Interviewer: The target is the UPF0102 protein FCK90_01675 from Micrococcaceae, possibly just one domain of it.

Target sequence: MNISQRSPAAGRPNPRQVLGEAGERLAAEYLERRGARILASNWRAAPSRHGVGGELDLVALIGHRIVAVEVKTRSGSGFGHPLEAITASKLRRLHLLLAAWAREQGETGRERRVDAVAVTVTPKGGGELIVRIQHRPGLG

Starting binder: KRLRVIIEEFDDEEEEEISEVFEKAMDLFFDEDADEEEKKRRAKKILEELEKFSKFARLAAIVAFLIVREELEEEEEE

Structure prediction before any mutation:
């Protein structure tokens, strides 16, 4: 097994991670075109500093609210499947993370909200594909 | 059948133009006859064509391409 190196499928670049990043950038651009201001992307909390661990995909100013936006980018392997619901546990963590971000930024006086954006590619027929972006404000 | 990218947020002209670039990218990806140097040259031209579009259109096309590519690589069949 002594061979010139090809990058095998088990190699380091993870196509799903690249897709996720592209989807997040697309969601950010979508929101900005609708008047949002992106305040942070891929913000990672430090448990020792923030008292909570995890990551926020996007933080945006939408109207008067500071909004954590969870971005879901679907591959074709999930064709036709509904947007996966964010669990109550995940939603609670997103709120905790957003509160931590707001404290760090001195934005604790603003109303906060958690949203989702789904970026999907679906068949339209005739060999065409639709890129669709769905924004769900206020997950709870 | 031709693969086209339809972005509901764009007008018909921009959709058609970006879809043509998307099709070129797919043709390049599946071209088994081109050598590596030719593929690099064609890829560079495709990237230059993408520069004419808004950031939103470019990102949408990239996301569509990555999704299609991921599906085909999971099957690993032609």
């Amino acid at each position: 097994m002594n061979i010139s190196q090809r990058s095998p499928a088990a190699g380091r670049p993870n196509p799903r991670q690249v897709l996720g990043e592209a989807g997040e950038r697309l969601a950010a651009e979508y929101l900005e075109r609708r008047g949002a201001r992106i305040l942070a992307s891929n913000w990672r909390a430090a448990p020792s500093r923030h008292g909570v661990g995890g990551e926020l995909d996007l933080v945006a100013l939408i109207g008067h609210r500071i909004v954590a936006v969870e971005v879901k980018t679907r591959s074709g392997s999930g064709f036709g499947h509904p947007l996966e619901a964010i669990t109550a546990s995940k939603l609670r963590r997103l709120h905790l993370l957003l509160a931590a971000w707001a404290r760090e930024q001195g934005e604790t006086g603003r109303e906060r909200r958690v949203d989702a954006v789904a970026v999907t590619v679906t068949p339209k027929g005739g060999g065409e594909l639709i890129v669709r972006i769905q924004h769900r404000p206020g997950l709870g | 059948k031709r693969l086209r990218v339809i972005i509901e947020e764009f007008d018909d002209e921009e959709e058609e133009e970006i879809s043509e670039v998307f099709e070129k990218a797919m043709d390049l990806f599946f071209d088994e006859d081109a050598d590596e140097e030719e593929k690099k040259r064609r890829a560079k031209k495709i990237l230059e064509e993408l520069e004419k579009f808004s950031k939103f259109a470019r990102l949408a096309a990239i996301v569509a391409f990555l999704i299609v590519r991921e599906e085909l690589e999971e099957e690993e069949e032609e």

Designer: Every structure here, and every rise, fall or lack of change in binding, is computed rather than measured.

Interviewer: Trial 1 makes V5T and E71L in the binder. Is predicted binding up, down or flat?

Designer: Down, sharply. Binder V5, on the first strand, grazes target L129 and V131, while E71, on the third helix, brushes the target's S75 to S77. The variant has no reliable placement, so its new contacts are unknown. The starting binder remains our working design.

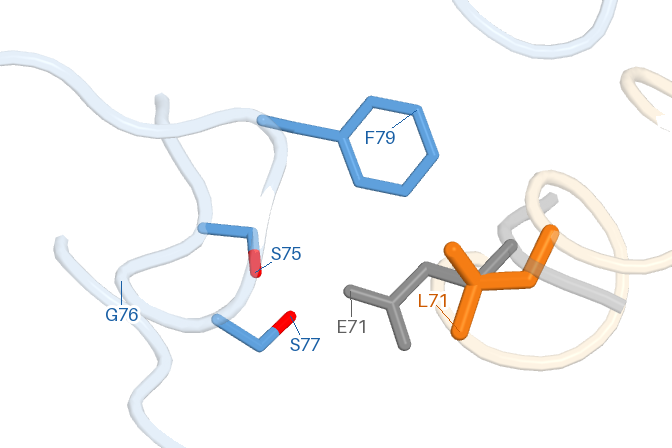
E71L beside target S75, G76, S77 and F79, with the old side chain gray, the new one orange and target residues blue. Here and below, any dashes link polar atoms that lie close in one sampled model; the description keeps to bonds found in a majority of the models.

Interviewer: Do E8R and V63W leave binding intact?

Designer: No, they are predicted to impair it, and the binding geometry is uncertain. Binder E8 forms a salt bridge with target R132, which arginine would turn into like charges. Binder V63 rests against target A22 and L26, where tryptophan may be too bulky.

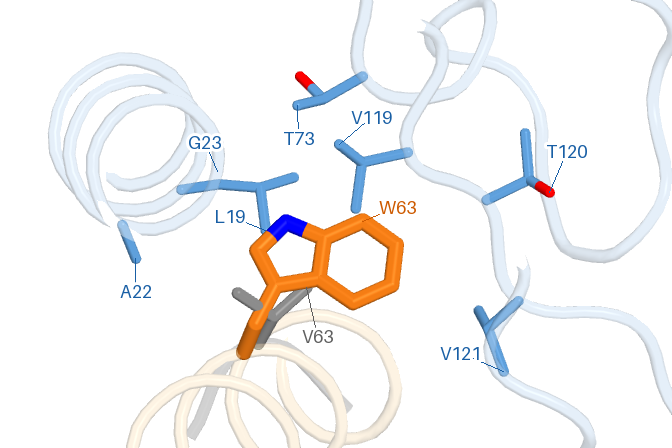
V63W with target L19, A22, G23 and V121.

Interviewer: Does V63W with E74Q and E76Y leave the binder's affinity intact?

Designer: No, predicted affinity drops, again without a dependable pose. Near the binder's tail, E74 only skims target R16 and E76 has no lasting contact. Sharing V63W with the previous trial makes the tryptophan a suspect, though it never appears alone.

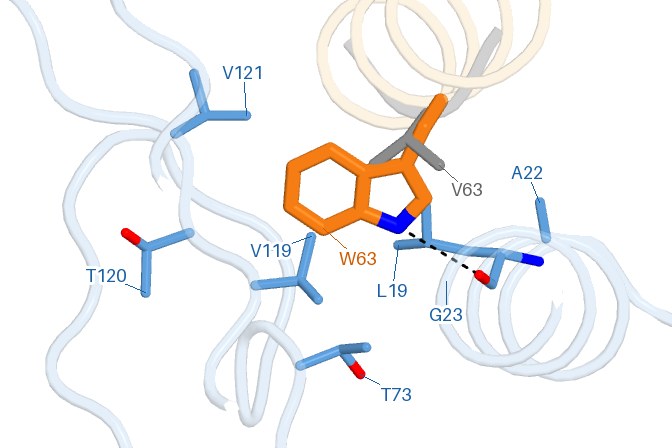
V63W among target L19, A22, T73 and V119.

Interviewer: Up, down or flat for R2V with R4E?

Designer: Down, in the prediction. Binder R2 lightly touches target G126 to E128, and R4 lies against E128 while its backbone hydrogen-bonds to target L129. The new arrangement is unresolved, but trading both positive charges for a neutral and a negative side chain plausibly suits the acidic E128 poorly.

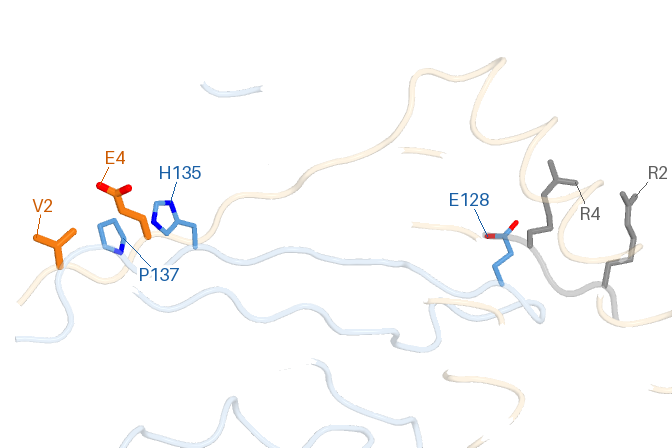
R4E and R2V with target E128, H135 and P137, the variant overlaid on the earlier design's pose.

Interviewer: Does binding survive F56V, V63A and E70Q?

Designer: No, the predicted loss is large, and no trustworthy complex emerges. All lie on the binder's third helix. F56 covers target L26, E29, Y30, R33 and I133, V63 meets A22 and L26, and E70 pairs with R16. Shrinking hydrophobic side chains while removing a charge may take away too much together.

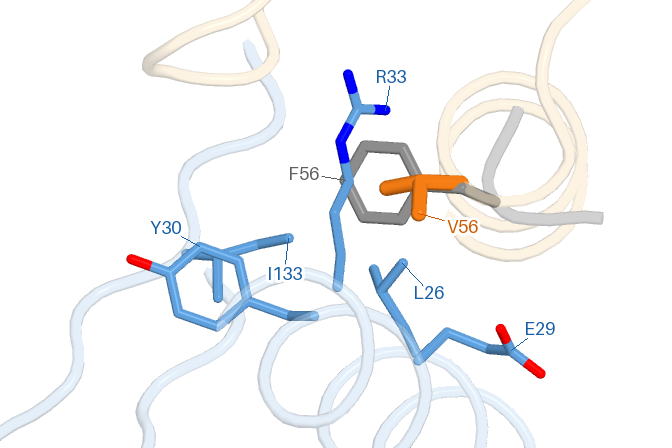
F56V with target L26, E29, Y30, R33 and I133.

Interviewer: Is affinity preserved with L3Q and A60Y?

Designer: No, modelled affinity falls, and the pose is in doubt. Binder L3 grazes target G127 and L129, and A60 sits against target L26. Glutamine makes a greasy strand position polar, and tyrosine may not fit where alanine does.

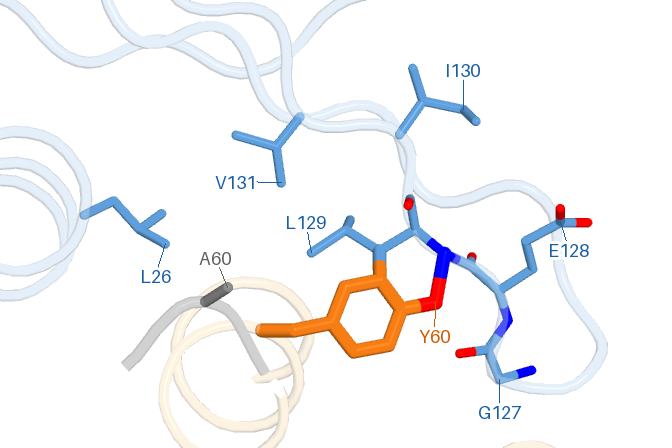
A60Y with target L26 and the stretch from G127 to V131.

Interviewer: Which way does predicted binding go with K1R and A60N?

Designer: Far down, with no convincing placement. Binder K1 has no stable contact, and arginine keeps its charge. That casts suspicion on A60N, which would put a polar amide against the target's hydrophobic L26.

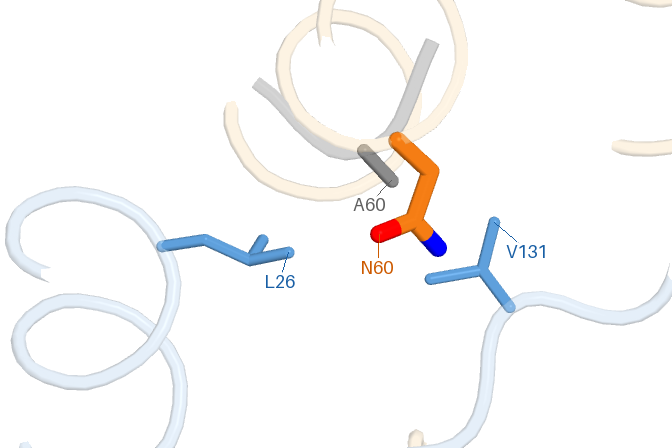
A60N with target L26 and V131, the variant overlaid on the earlier design's pose.

Interviewer: Do A60P and L66A leave binding intact?

Designer: No, they badly impair predicted binding, and the complex is poorly defined. Proline at binder position 60, facing target L26, would interrupt the helix's backbone hydrogen bonds. L66A removes most of a side chain lying against target V18 and L19. Either could be costly.

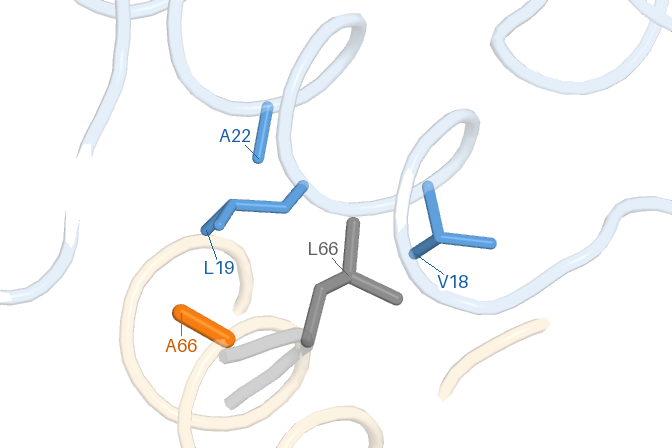
L66A with target V18, L19 and A22.

Interviewer: Do K1L and A60V leave affinity intact?

Designer: Predicted affinity actually increases, by a lot. Binder L1 now nestles against target G127 and L129, where lysine had no hold. V60 keeps alanine's contact with target L26 and may fill that space better, although binder R4 stops leaning on target E128. The credit can't be divided, and both mutations enter the working design.

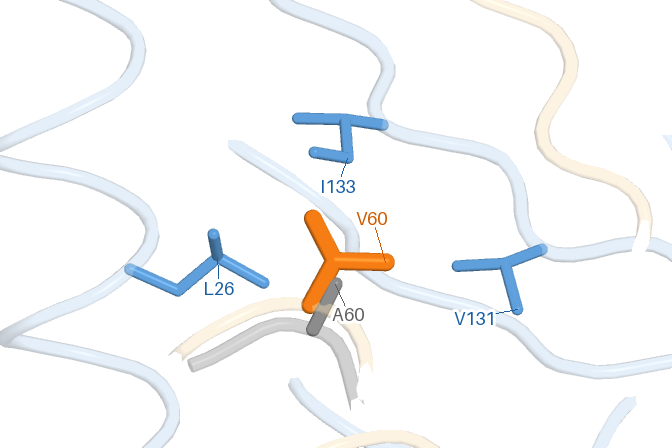
A60V with target L26, V131 and I133.

Interviewer: Up, down or flat for E70G with E71D?

Designer: Flat, as computed. Binder positions 70 and 74 both lose their salt bridges to target R16. Meanwhile D71 turns a faint contact with target S75 into a hydrogen bond, and binder V68 reaches target L129. Either these changes balance or the bridges matter little. The working design stays put.

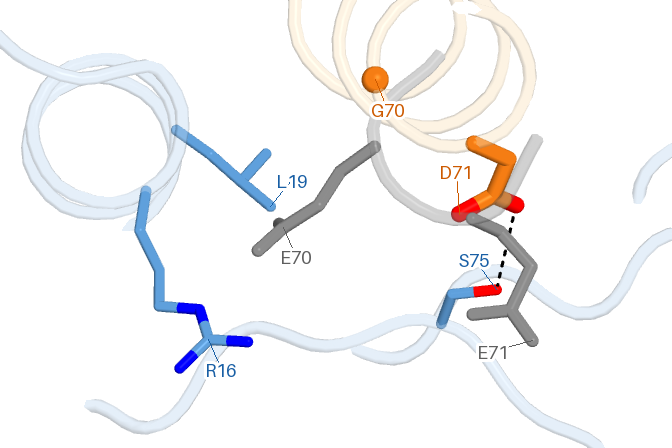
E71D and E70G with target R16, L19 and S75.

Interviewer: Does binding hold with L3Q and V60A?

Designer: No, it is predicted to weaken greatly. Binder position 3 moves from target V131 to L129, and A60 still touches target L26 and now V131 too. The contacts alone hardly explain it, but both positions lose hydrophobic bulk. Since L1 remains, that leucine appears insufficient to sustain the earlier gain here.

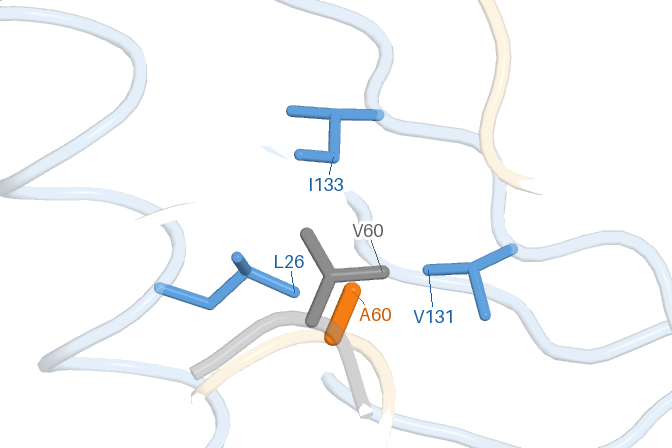
V60A with target L26, V131 and I133.

Interviewer: Do E9D and F56L leave affinity intact?

Designer: Expected affinity actually rises. In the binder's loop, E9 only brushes target R33 and R34, and D9 makes no steady contact. Binder L56 keeps target E29, Y30 and R33 but gives up L26 and I133. Those losses don't explain a gain, though the aromatic ring looks dispensable. Both mutations carry forward.

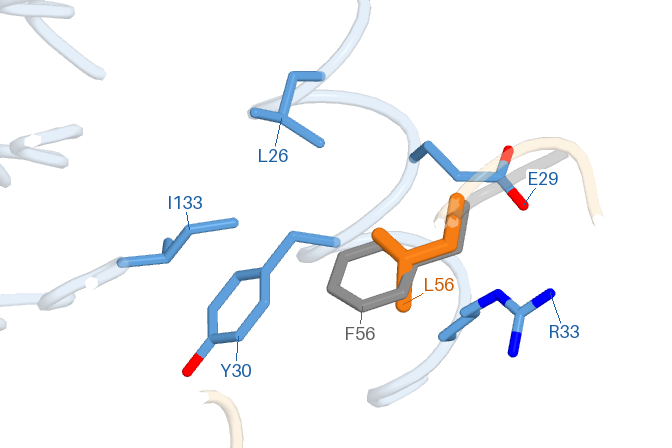
F56L with target L26, E29, Y30, R33 and I133.

Interviewer: Is binding up, down or flat with R2S, R4W and E8N?

Designer: Steeply down, in the model. Binder positions 2 and 4 keep their backbone hydrogen bonds. W4 even spreads over target K124, E128 and I130, hydrogen-bonds to E128 and removes a positive charge near K124. But S2 loses the salt bridge to target E128, and N8 the one to R34, although binder D9 picks up R34. The original charge pairs may be worth more than the added surface.

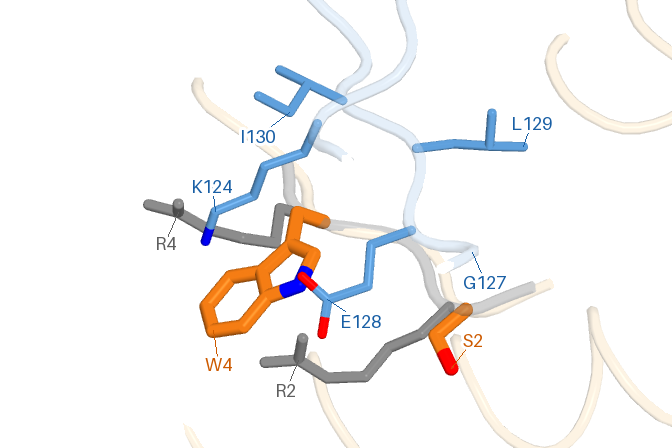
R4W and R2S with target K124, G127, E128, L129 and I130.

Interviewer: Do F22H, A64L and I67V leave binding intact?

Designer: No, predicted binding suffers heavily. F22, on the binder's first helix, touches target L129, and histidine loses that contact. Binder L64 presses on target V121 and V131, which alanine only skims, while V67 keeps isoleucine's partners, target L19, S75 and V121. The pose shifts, and binder L1 and R2 lose their hold on target G127. Crowding at 64 or the loss at 22 might be responsible.

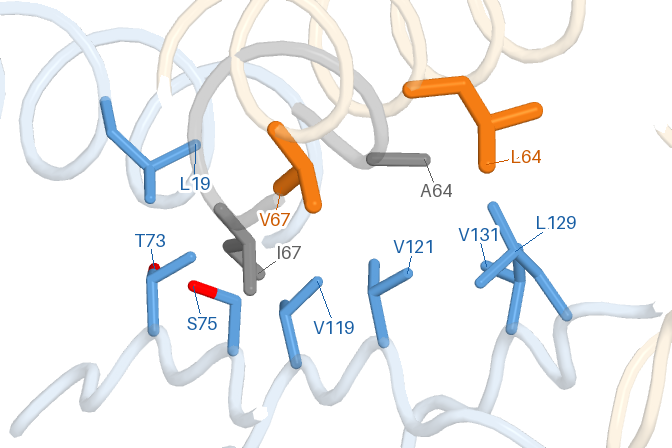
I67V and A64L with target L19, S75, V121, L129 and V131.

Interviewer: Is affinity intact with L59W, I67V and E70Q?

Designer: It actually increases, by prediction. Binder W59 keeps target R25 and L26 and extends to A22, suggesting room for a broad ring along that helix. V67 holds the same partners, while Q70 trades the salt bridge with target R16 for glancing contacts. Elsewhere, binder I6 gains a backbone hydrogen bond to target I133, and binder E8 and D9 gain contacts with R34, though L1 leaves target L129 and K55 loses its bridge to target E29. All three mutations join the working design, with none isolated as the cause.

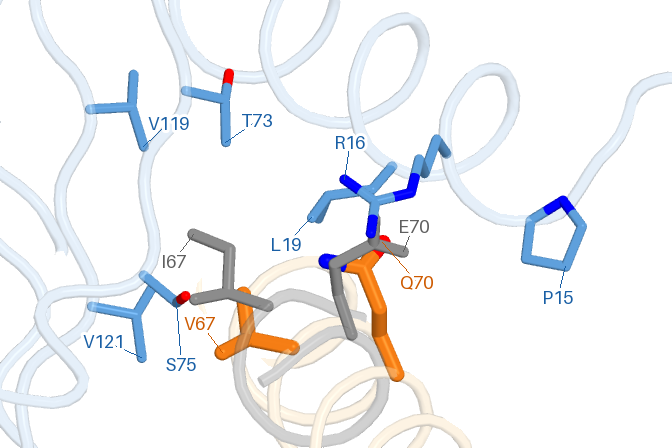
I67V and E70Q with target P15, R16, L19, S75 and V121.

Interviewer: Up, down or flat for I7F with F53L?

Designer: Predicted binding is down. Both are binder loop positions. F7 meets target Y30 and I133 just as isoleucine does, and position 53 has no lasting target contact either way. However, binder I6 loses its backbone bond to I133 and E8 eases away from target R34, so the larger ring may disturb the end of the strand.

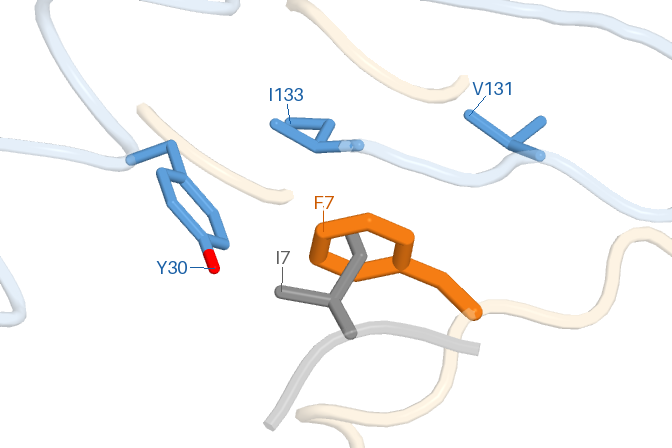
I7F with target Y30, V131 and I133, the old binder overlaid on the new pose.

Interviewer: Do I6V and E75A leave binding intact?

Designer: Yes, essentially untouched in the prediction. Binder V6 still lies against target I130 and R132 and keeps its backbone bond to V131, while position 75 stays off the interface. The bond to target I133 goes, as does the salt bridge from binder D9 to R34, so neither seems essential. We keep the working design.

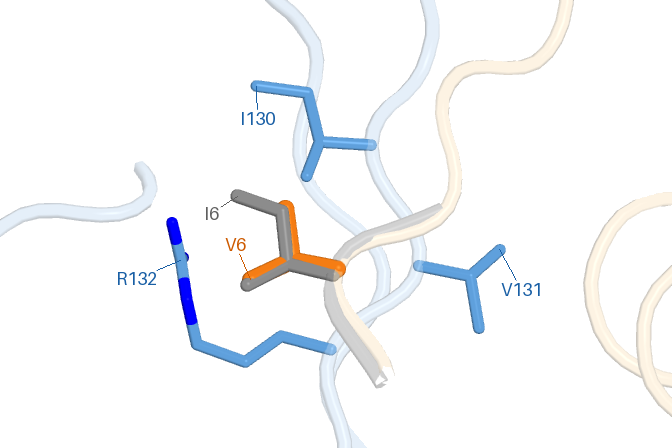
I6V with target I130, V131 and R132.

Interviewer: Does affinity hold with L3Q, I6V and W59L?

Designer: No, computed affinity plunges. Binder Q3 still touches target L129, but L59 loses target A22 and picks up E29. The strand pairing slips: binder V6 bonds to target L129 and V131 rather than V131 and I133, and R2 loses its backbone bonds. Because I6V is tolerated in the previous trial, L3Q and W59L are likelier culprits.

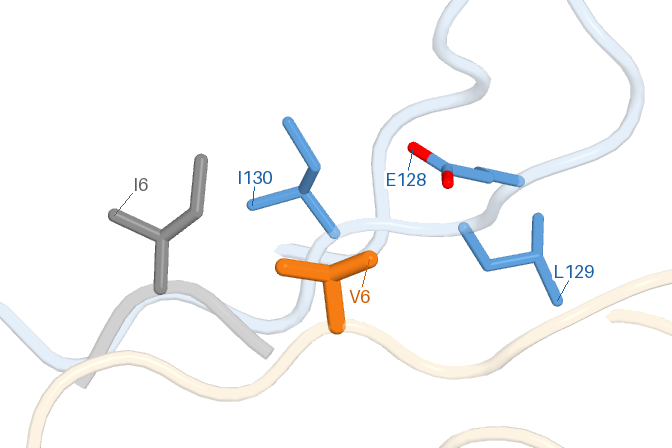
I6V with target E128, L129 and I130, the old binder overlaid on the new pose.

Interviewer: Up, down or flat for V5E with I6R?

Designer: Predicted binding is far down. Binder E5 brings a charge near target V131 and I133, a hydrophobic patch that valine grazes at V131. Binder R6 loses target I130 and the backbone bond to I133, and puts its positive charge beside target R132. Binder E8 also loses its bridge to R34. Both charges look mismatched, and neither is kept.

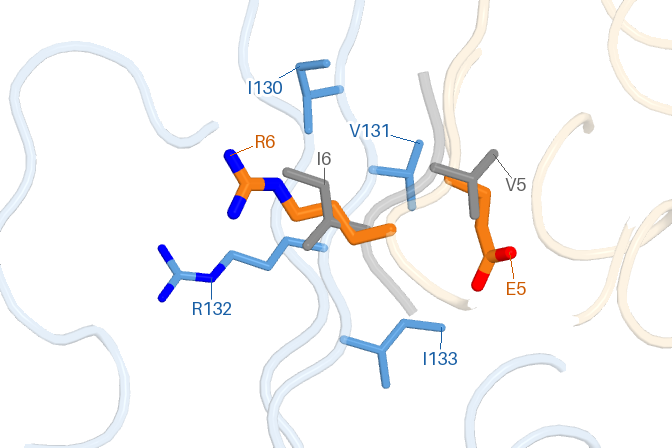
I6R and V5E with target I130, V131, R132 and I133.

Interviewer: Which design comes out best overall?

Designer: The one from trial 15, carrying K1L, E9D, F56L, L59W, A60V, I67V and E70Q. Its predicted binding is far better than the start's, and its modelled interface is confident.

Final sequence: LRLRVIIEDFDDEEEEEISEVFEKAMDLFFDEDADEEEKKRRAKKILEELEKFSKLARWVAIVAFLVVRQELEEEEEE

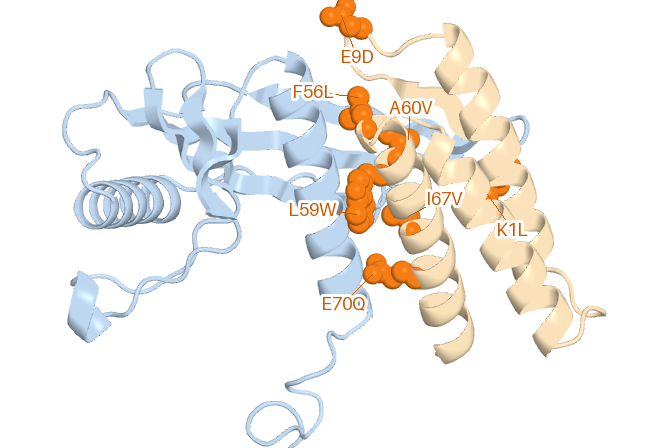
The whole final complex, with the target pale blue, the binder pale orange and side chains that differ from the start as orange spheres.

Interviewer: What does this target want from a binder?

Designer: The predictions favor a strand and a helix working together, though combined mutations leave each position's share uncertain. The binder's first strand pairs with the target's G127 to I133 through the backbones of R2, R4 and I6. It does best with hydrophobic side chains at 1, 3, 5, 6 and 7, with isoleucine or valine serving at 6, and with F22 supporting it against target L129. Charges belong where they meet their opposites: binder R2 by target E128, and acids at 8 and 9 by target R34.

The binder's third helix covers the target's helix from V18 to R33. The favored set is leucine at 56, tryptophan at 59, valines at 60, 63 and 67, and leucine at 66. The salt bridge from position 70 to target R16 appears optional.

The predictions argue against polar or charged replacements at the strand's hydrophobic positions, especially glutamine at 3, and against like charges beside target E128 or R132. On the helix, they discourage proline or asparagine at 60 and large side chains at 60, 63 or 64, where a compact hydrophobic residue seems to fit best.